Mutating an antibody Fv against a CopG domain protein

The target was a ribbon-helix-helix CopG domain-containing protein from the TACK group: MGSKAVAVRIPMDLFRRIQEISKLRKVDTSELVKRAFMLGLERLMLETAIELYYEGKLRQSEAARMANMTVRDFMAIARERRCC

The starting Fv, numbered sequentially along each chain, was: VH: EVQLVESGPALVKPTQTLTLTCSFSGFSPYLTPPIMSWIRQPPGKALEWLALIREGISGDYITYSSSLKTRLTISKDTSKSQVVLTMTNMDPVDTATYYCARIYTGYPPYAVYFDLWGRGTLVTVSS VL: QPVLTQPPSASGTPGQRVTISCSGSSSNIGGSSVSWYQQVPGTAPKLLIYGNNNRPSGVPDRFSGSKSATSASLAISGLQSEDEADYYCAAVDFSVKPSFVFGGGTKLTVL

A model of the two together, with the target as the first chain:
Amino acid sequence: MGSKAVAVRIPMDLFRRIQEISKLRKVDTSELVKRAFMLGLERLMLETAIELYYEGKLRQSEAARMANMTVRDFMAIARERRCC
Amino acid sequence: EVQLVESGPALVKPTQTLTLTCSFSGFSPYLTPPIMSWIRQPPGKALEWLALIREGISGDYITYSSSLKTRLTISKDTSKSQVVLTMTNMDPVDTATYYCARIYTGYPPYAVYFDLWGRGTLVTVSS
Amino acid sequence: QPVLTQPPSASGTPGQRVTISCSGSSSNIGGSSVSWYQQVPGTAPKLLIYGNNNRPSGVPDRFSGSKSATSASLAISGLQSEDEADYYCAAVDFSVKPSFVFGGGTKLTVL
Repeated sequence: MGSKAVAVRIPMDLFRRIQEISKLRKVDTSELVKRAFMLGLERLMLETAIELYYEGKLRQSEAARMANMTVRDFMAIARERRCC
Repeated sequence: EVQLVESGPALVKPTQTLTLTCSFSGFSPYLTPPIMSWIRQPPGKALEWLALIREGISGDYITYSSSLKTRLTISKDTSKSQVVLTMTNMDPVDTATYYCARIYTGYPPYAVYFDLWGRGTLVTVSS
Repeated sequence: QPVLTQPPSASGTPGQRVTISCSGSSSNIGGSSVSWYQQVPGTAPKLLIYGNNNRPSGVPDRFSGSKSATSASLAISGLQSEDEADYYCAAVDFSVKPSFVFGGGTKLTVL
């Protein structure tokens, strides 16, 4: 499959934190940015799936697929998050 | 580092509208804004939850205590890192310490709870 | 009346184990995790237990929580004088719209 280059502006204090981790883990900064992006995206997809489920816009199976987990695991998390 | 500070009048007359502000600091500006809540406690009595607000897909998501819903409004001012609660038609029974608190919904066990509380502000409604 | 029922008071001597109960229903504790808060007089509540039985950093391991069906329990082993405080349980109630509910509080006295 393909890939796409995306450019974003990062405040210098956050970039220095990435550089610090790069030194500690011996991994270049671009790889760490990709890892942080994937972790953040997973969280955003879960939060979005929960909201759309409780708004009635997604069925259980659709929301679980968006969150990349089983219906059982998704529903366990969503149940705790029903208020919020 | 992370702090919540309540502010507002210490004394309110019956029938007046109370406005309380919760200022929060030390939160990362690059992360999802916190889920904020108000809780009150009359002197010598139990805690009572009032309202919460968080960012949602279709604008802010807001929930109120069903017994007080008609008297409460919660809003946020993202530019000032503040959450505001208004409560109409104050009565002496509304005398309480009002707390703002953060609701945490972190990773496993995915529980929901108040992990950070402000110091509270006492509001007295005169007779 | 608070939706969650706690004994109004509890007591023990230093070194003893004390438990504080929190009784609810299927529409709250039965379907929601329980959190516990400690309130030293004149101060704000502080998180003590979350997710039924988890301690945040800085809470001594002599504090423990449990949940069974529609009830929860806070246990304090090795009771110390600084444990004298009010203790509140909390959960989400789903009987109407989701809302947080607290117990009435338990005043713990260390004799």

All structures and binding outcomes here were computed, and none was measured in an experiment.

The first trial introduced VL G30Q and G31N, and the predicted complex was about as tight as before. In CDR-L1, VL G30 had no steady contact with the target and VL G31 only grazed target R79. Neither new amide side chain found a lasting partner, so the added polar groups apparently had nothing to offer here. The starting design remained the parent.

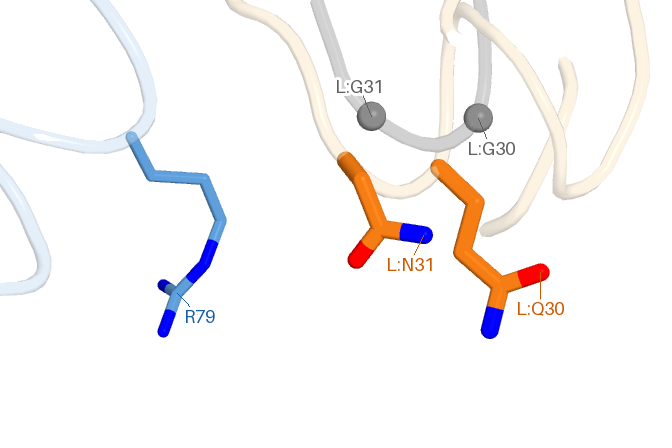
VL G30Q and G31N near target R79, with old side chains in gray, new ones in orange and target residues in blue. Each close-up shows one of several predicted models, with close polar atoms joined by dashes; the text counts only contacts that most of the models share.

In trial 2, the VH I57N and S58Y variant roughly kept the parent's predicted binding strength. VH I57, in CDR-H2, had lain against target T48, E51 and L52, with a backbone hydrogen bond to E51. Asparagine touched and hydrogen-bonded to E51 alone, while the tyrosine at VH 58 only brushed target E55. VH R54 also lost its salt bridge to target E51. The contacts did not explain why these losses cost so little. Neither mutation was kept.

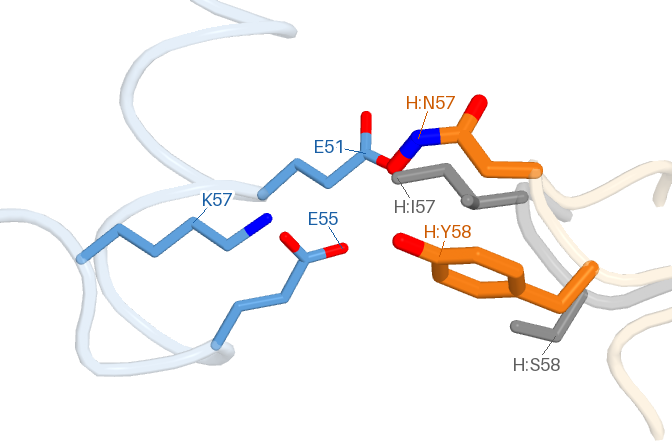
VH I57N and S58Y with target E51, E55 and K57, the old binder laid onto the new pose.

Applied to the parent in trial 3, VL S33K and F94S favored binding in the model. VL S33 had hydrogen-bonded to target E80, and the lysine lay against that glutamate and bonded to it through the backbone. In CDR-L3, VL F94 had rested on target R82, and serine kept the contact while adding a hydrogen bond. A positive side chain beside an acid and a hydroxyl beside an arginine both made chemical sense, though their contributions could not be separated. This variant became the parent.

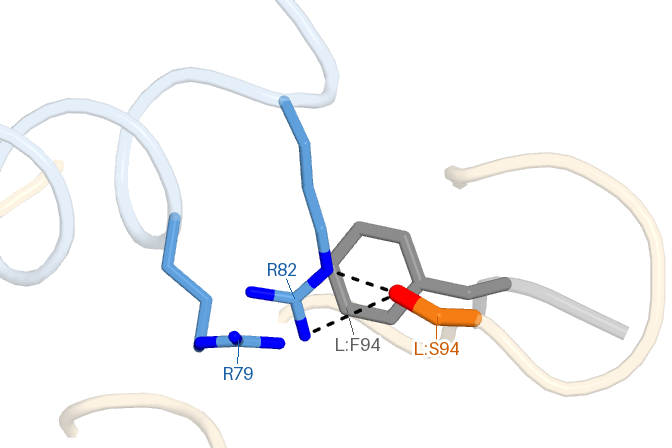
VL F94S with target R79 and R82.

Following VH T105M and V112P in trial 4, predicted binding was reduced. Both CDR-H3 residues had touched target R81. Methionine kept that contact and reached target C84, while proline sat against target C83 and C84 instead. Elsewhere, VH I57 lost its backbone hydrogen bond to target E51. Proline restricts the backbone and has no amide hydrogen to donate, so it may have distorted the loop, although the methionine could also have been responsible. The parent was retained.

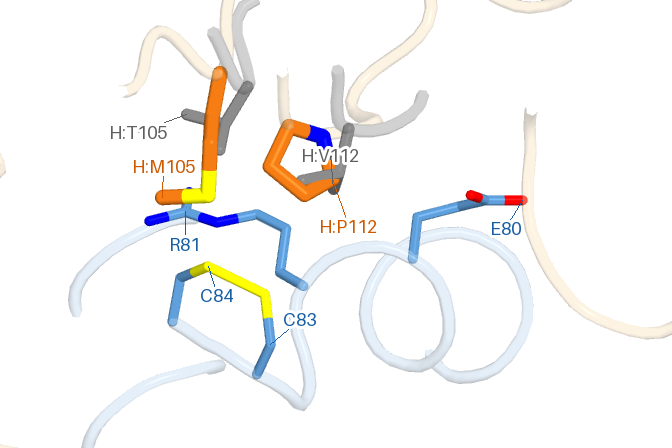
VH V112P and T105M with target E80, R81, C83 and C84.

When VH Y61A and T105S were introduced in trial 5, the modelled complex was much weaker. VH Y61, in CDR-H2, had lightly touched the target's C-terminal R82, C83 and C84, and alanine had no steady contact. Serine at VH 105 still met target R81, while VH S58 lost a hydrogen bond to target E55. These small changes hardly accounted for so large a drop. Perhaps the bulk of the tyrosine had helped shape the pocket around the target's tail. The pair was discarded.

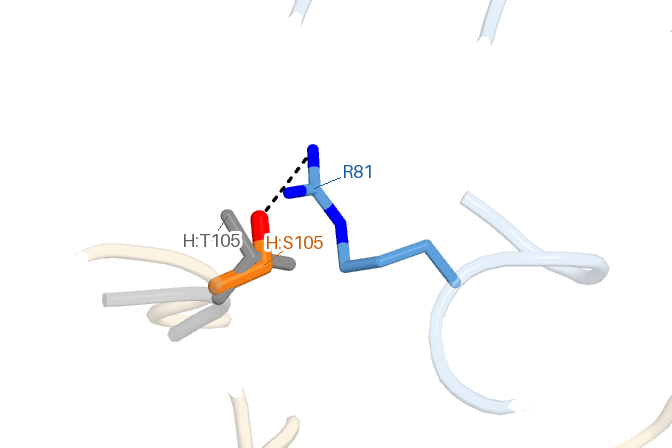
VH T105S beside target R81.

The VH R54N and Y61R variant of trial 6 held about the same predicted strength as the parent. VH R54 had spanned target E51 and C84, forming a salt bridge with the first and a hydrogen bond to the backbone of the second. Asparagine kept only the hydrogen bond. Meanwhile, the new arginine at VH 61 settled against target C84 and bonded to its backbone, possibly making up for the loss. Tyrosine was evidently not the only long side chain that could fit there. The parent was unchanged.

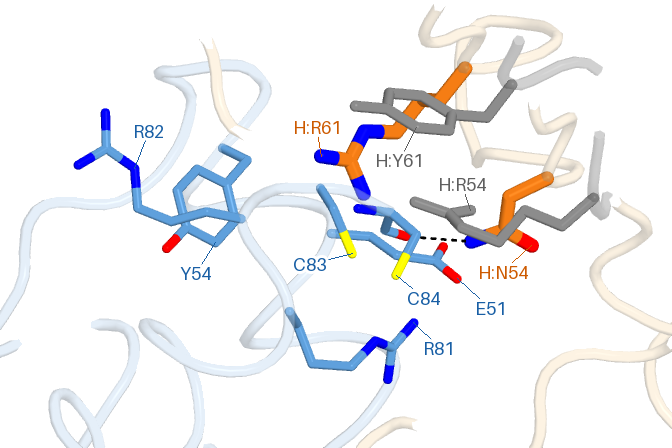
VH Y61R and R54N with target residues including E51, R81, C83 and C84.

In trial 7, VH P108A and VL S32V strongly favored predicted binding. VL S32 had only skimmed target E80, whereas valine nestled against both R79 and E80. Charged residues have nonpolar stems, and a small branched side chain can cover them well. VH 108 had no steady target contact as either proline or alanine, but neighboring VH Y107 gained a hydrogen bond to target E47, so removing the proline may have let CDR-H3 settle differently. VH Y61 also closed onto target C84, and framework residue VH T63 bonded to the backbone of target C83. Both mutations were carried forward in the new parent.

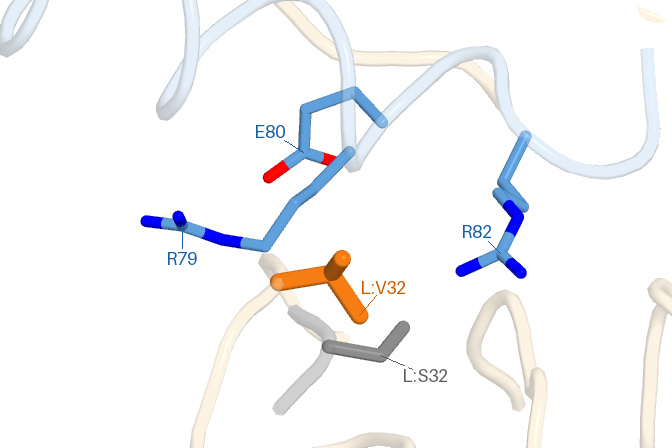
VL S32V with target R79, E80 and R82.

After VH R54K and VL F100L in trial 8, computed binding fell. Lysine preserved the salt bridge to target E51 and the hydrogen bond to C84, though it no longer lay against E51. In CDR-L3, VL F100 had covered target C83 and C84, and the smaller leucine reached only C83. VH Y110 also lost its hydrogen bond to target E47. Keeping the charge was not enough for this pair, and thinner packing was a plausible reason. The parent stayed.

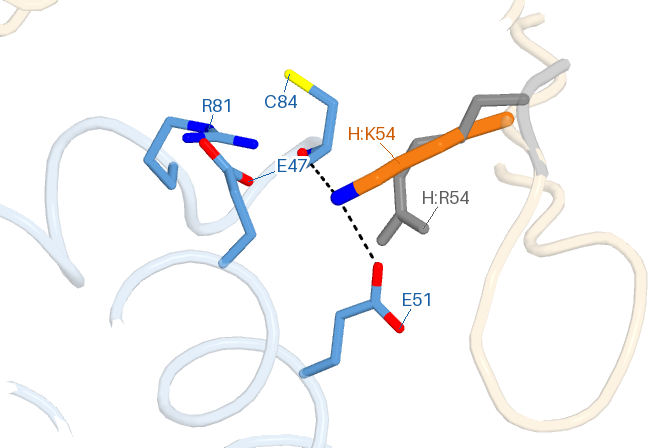
VH R54K with target E47, E51, R81 and C84.

With VH S58H and VL V92L in trial 9, the predicted complex was weaker. Histidine formed a hydrogen bond to target E55, which the serine had barely reached. Leucine kept the contact that VL V92 had made with target C83 and extended to R82. Those local gains came with lost packing between VH R54 and target E51, and between VH Y107 and target E47. The larger side chains may have nudged the target out of position, but the contacts gave no firm explanation. Neither was adopted.

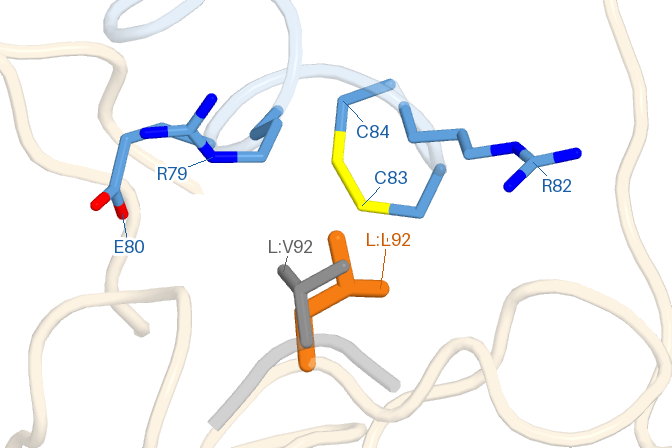
VL V92L with target R79, E80, R82, C83 and C84.

In trial 10, the VH Y110M and VL P98V variant lost a great deal of predicted strength against the parent. VH Y110, in CDR-H3, had fitted among target L46, I77, E80 and R81, with hydrogen bonds to E47 and R81. Methionine lost those bonds and the L46 contact. Valine at VL 98 touched target R82 and C83 just as proline had. The tyrosine's combination of ring and hydroxyl looked like the more obvious loss, though removing a proline could also have loosened CDR-L3. The parent was kept.

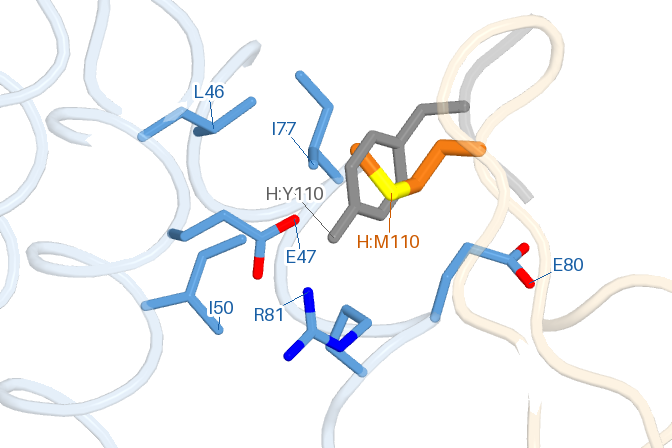
VH Y110M with target L46, E47, I50, I77, E80 and R81.

Applied in trial 11, VH R54V and Y107L strongly disfavored modelled binding. Valine at VH 54 still touched target C84, but could form neither the salt bridge to E51 nor the hydrogen bond to the C84 backbone. VH Y107 had lain on target R43 and E47 and bonded to E47, whereas leucine scarcely reached R43. VH Y110 lost its bond to target E47 too. New hydrogen bonds from VH T105 to target R43 apparently could not make up for leaving these glutamates with fewer polar partners. The variant was dropped.

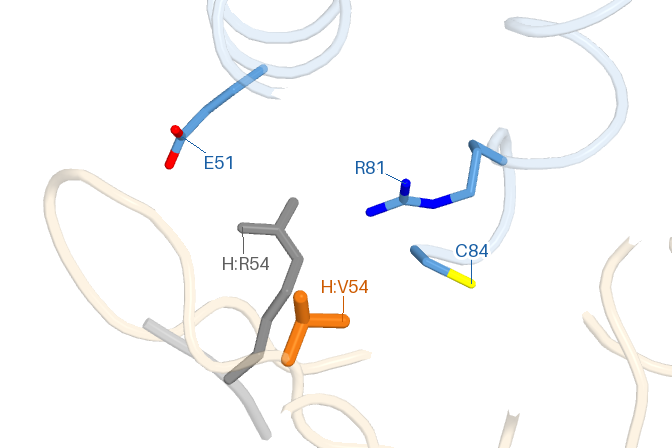
VH R54V with target E51, R81 and C84.

Following VH Y107L and VL V32G in trial 12, predicted binding was reduced. This time the leucine rested on target R43, but again it missed E47. Glycine gave up the valine's packing on target R79 and E80, leaving only faint contact with E80 and R82. Either loss could have mattered. The drop was smaller than in trial 11, which hinted that R54V had done harm there, although Y107L was never tested alone. The parent carried on.

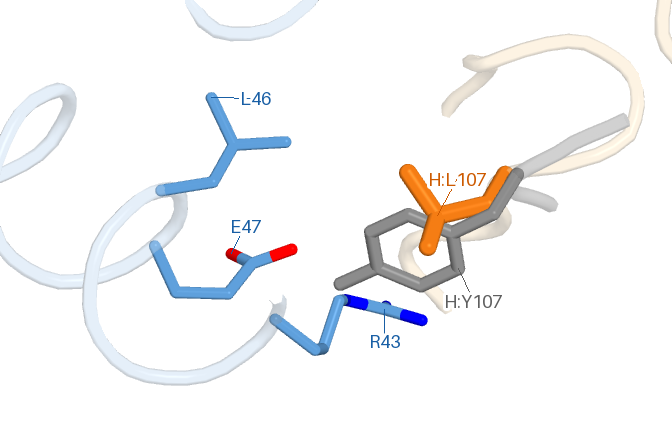
VH Y107L with target R43, L46 and E47.

When VH L52I and I103V were introduced in trial 13, the computed complex loosened. VH L52, in CDR-H2, had touched both target C83 and C84, and isoleucine held only C84. VH I103, in CDR-H3, had grazed target C84, and the shorter valine had no steady contact. VH Y61 came away from that cysteine as well. Both substitutions were conservative, so the result suggested that the pocket around the target's tail was sensitive to shape as well as hydrophobicity. Neither was retained.

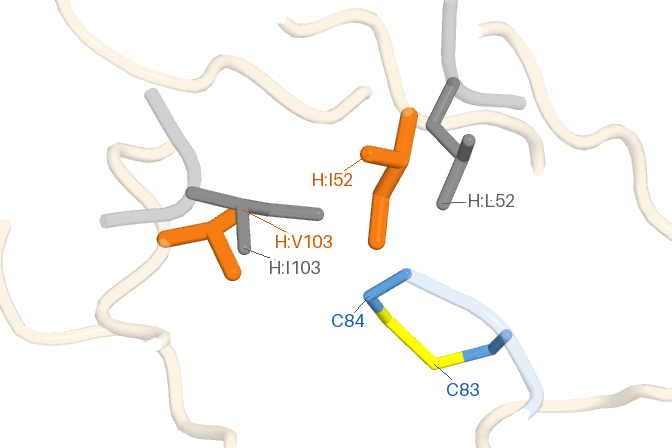
VH L52I and I103V with target C83 and C84.

The VH V112K and VL K33S variant of trial 14 fell far below the parent in predicted strength. VH V112 had sat lightly by target E80 and R81. Lysine pressed against target R81 and C84, placing its positive charge close to the arginine's. In this parent, VL K33 had packed on target E80 and formed a salt bridge with it, and the return to serine left only hydrogen bonding. Added repulsion and lost attraction probably both contributed. The parent stood.

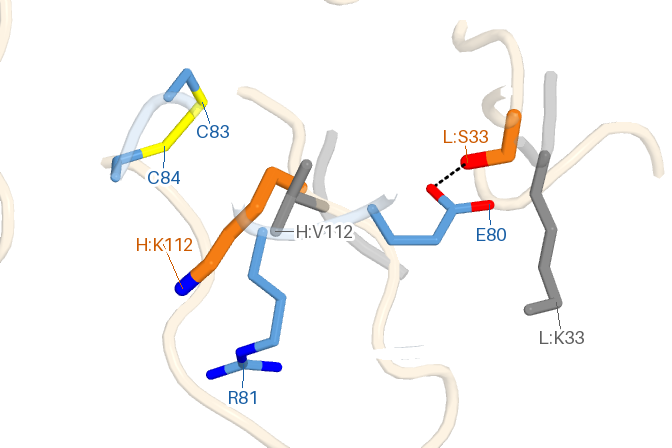
VH V112K and VL K33S with target E80, R81, C83 and C84.

In trial 15, VH I57V and Y110P disfavored binding in the prediction. Valine kept the backbone hydrogen bond and the contacts with target E51 and L52, but lost T48. Proline touched only target I77, giving up the tyrosine's other packing and its hydrogen bonds. VH Y107 picked up contacts with target L46 and I77, perhaps cushioning the loss. The drop was smaller than with Y110M in trial 10, a reminder that the accompanying VL P98V might have mattered there. These mutations were not kept.

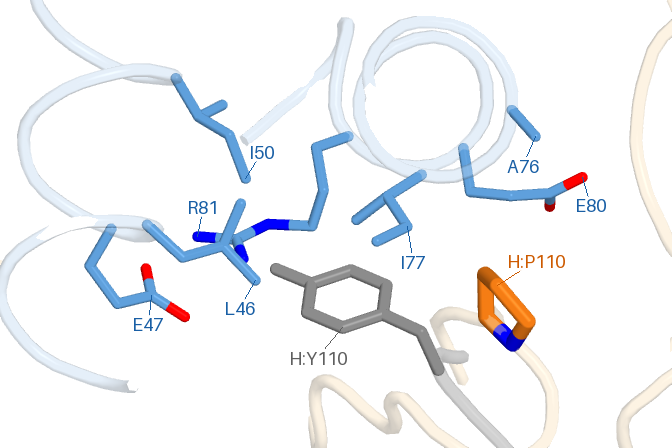
VH Y110P with target residues including L46, E47, I77, E80 and R81.

The best design overall came from trial 7. It carried VH P108A and VL S32V, S33K and F94S, and was predicted to bind far better than the start, with moderate confidence in the modelled interface.

Its sequence was: VH: EVQLVESGPALVKPTQTLTLTCSFSGFSPYLTPPIMSWIRQPPGKALEWLALIREGISGDYITYSSSLKTRLTISKDTSKSQVVLTMTNMDPVDTATYYCARIYTGYAPYAVYFDLWGRGTLVTVSS VL: QPVLTQPPSASGTPGQRVTISCSGSSSNIGGVKVSWYQQVPGTAPKLLIYGNNNRPSGVPDRFSGSKSATSASLAISGLQSEDEADYYCAAVDSSVKPSFVFGGGTKLTVL

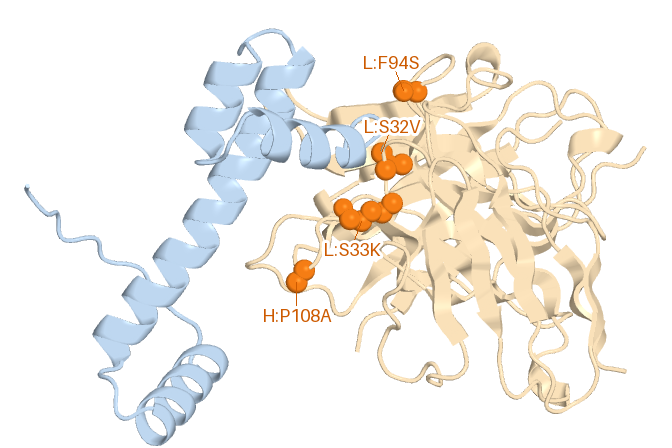
The final complex, with the target in pale blue, the binder in pale orange and side chains that differ from the start as orange spheres.

Because every trial changed a pair of residues, the preferences at individual positions remained inferences. Along target R79, E80 and R82, the predictions favored a small hydrophobic side chain at VL 32, a positive one at VL 33 and a small polar one at VL 94. On the helical surface around target R43, L46, E47 and I77, they favored tyrosines at VH 107 and 110, able to pack and hydrogen-bond at once, with alanine in place of proline at VH 108. Near target E51, the best design retained arginine at VH 54 and isoleucine at VH 57, though asparagine was tolerated at each in the pairs tried.

Around the terminal cysteines, target C83 and C84, the predictions favored keeping the close fit of VH L52 and I103 and VL V92, P98 and F100, with a large side chain at VH 61. They argued against shrinking that pocket's lining, replacing the CDR-H3 tyrosines with nonpolar residues, or putting proline or a positive charge at VH 112 beside target R81.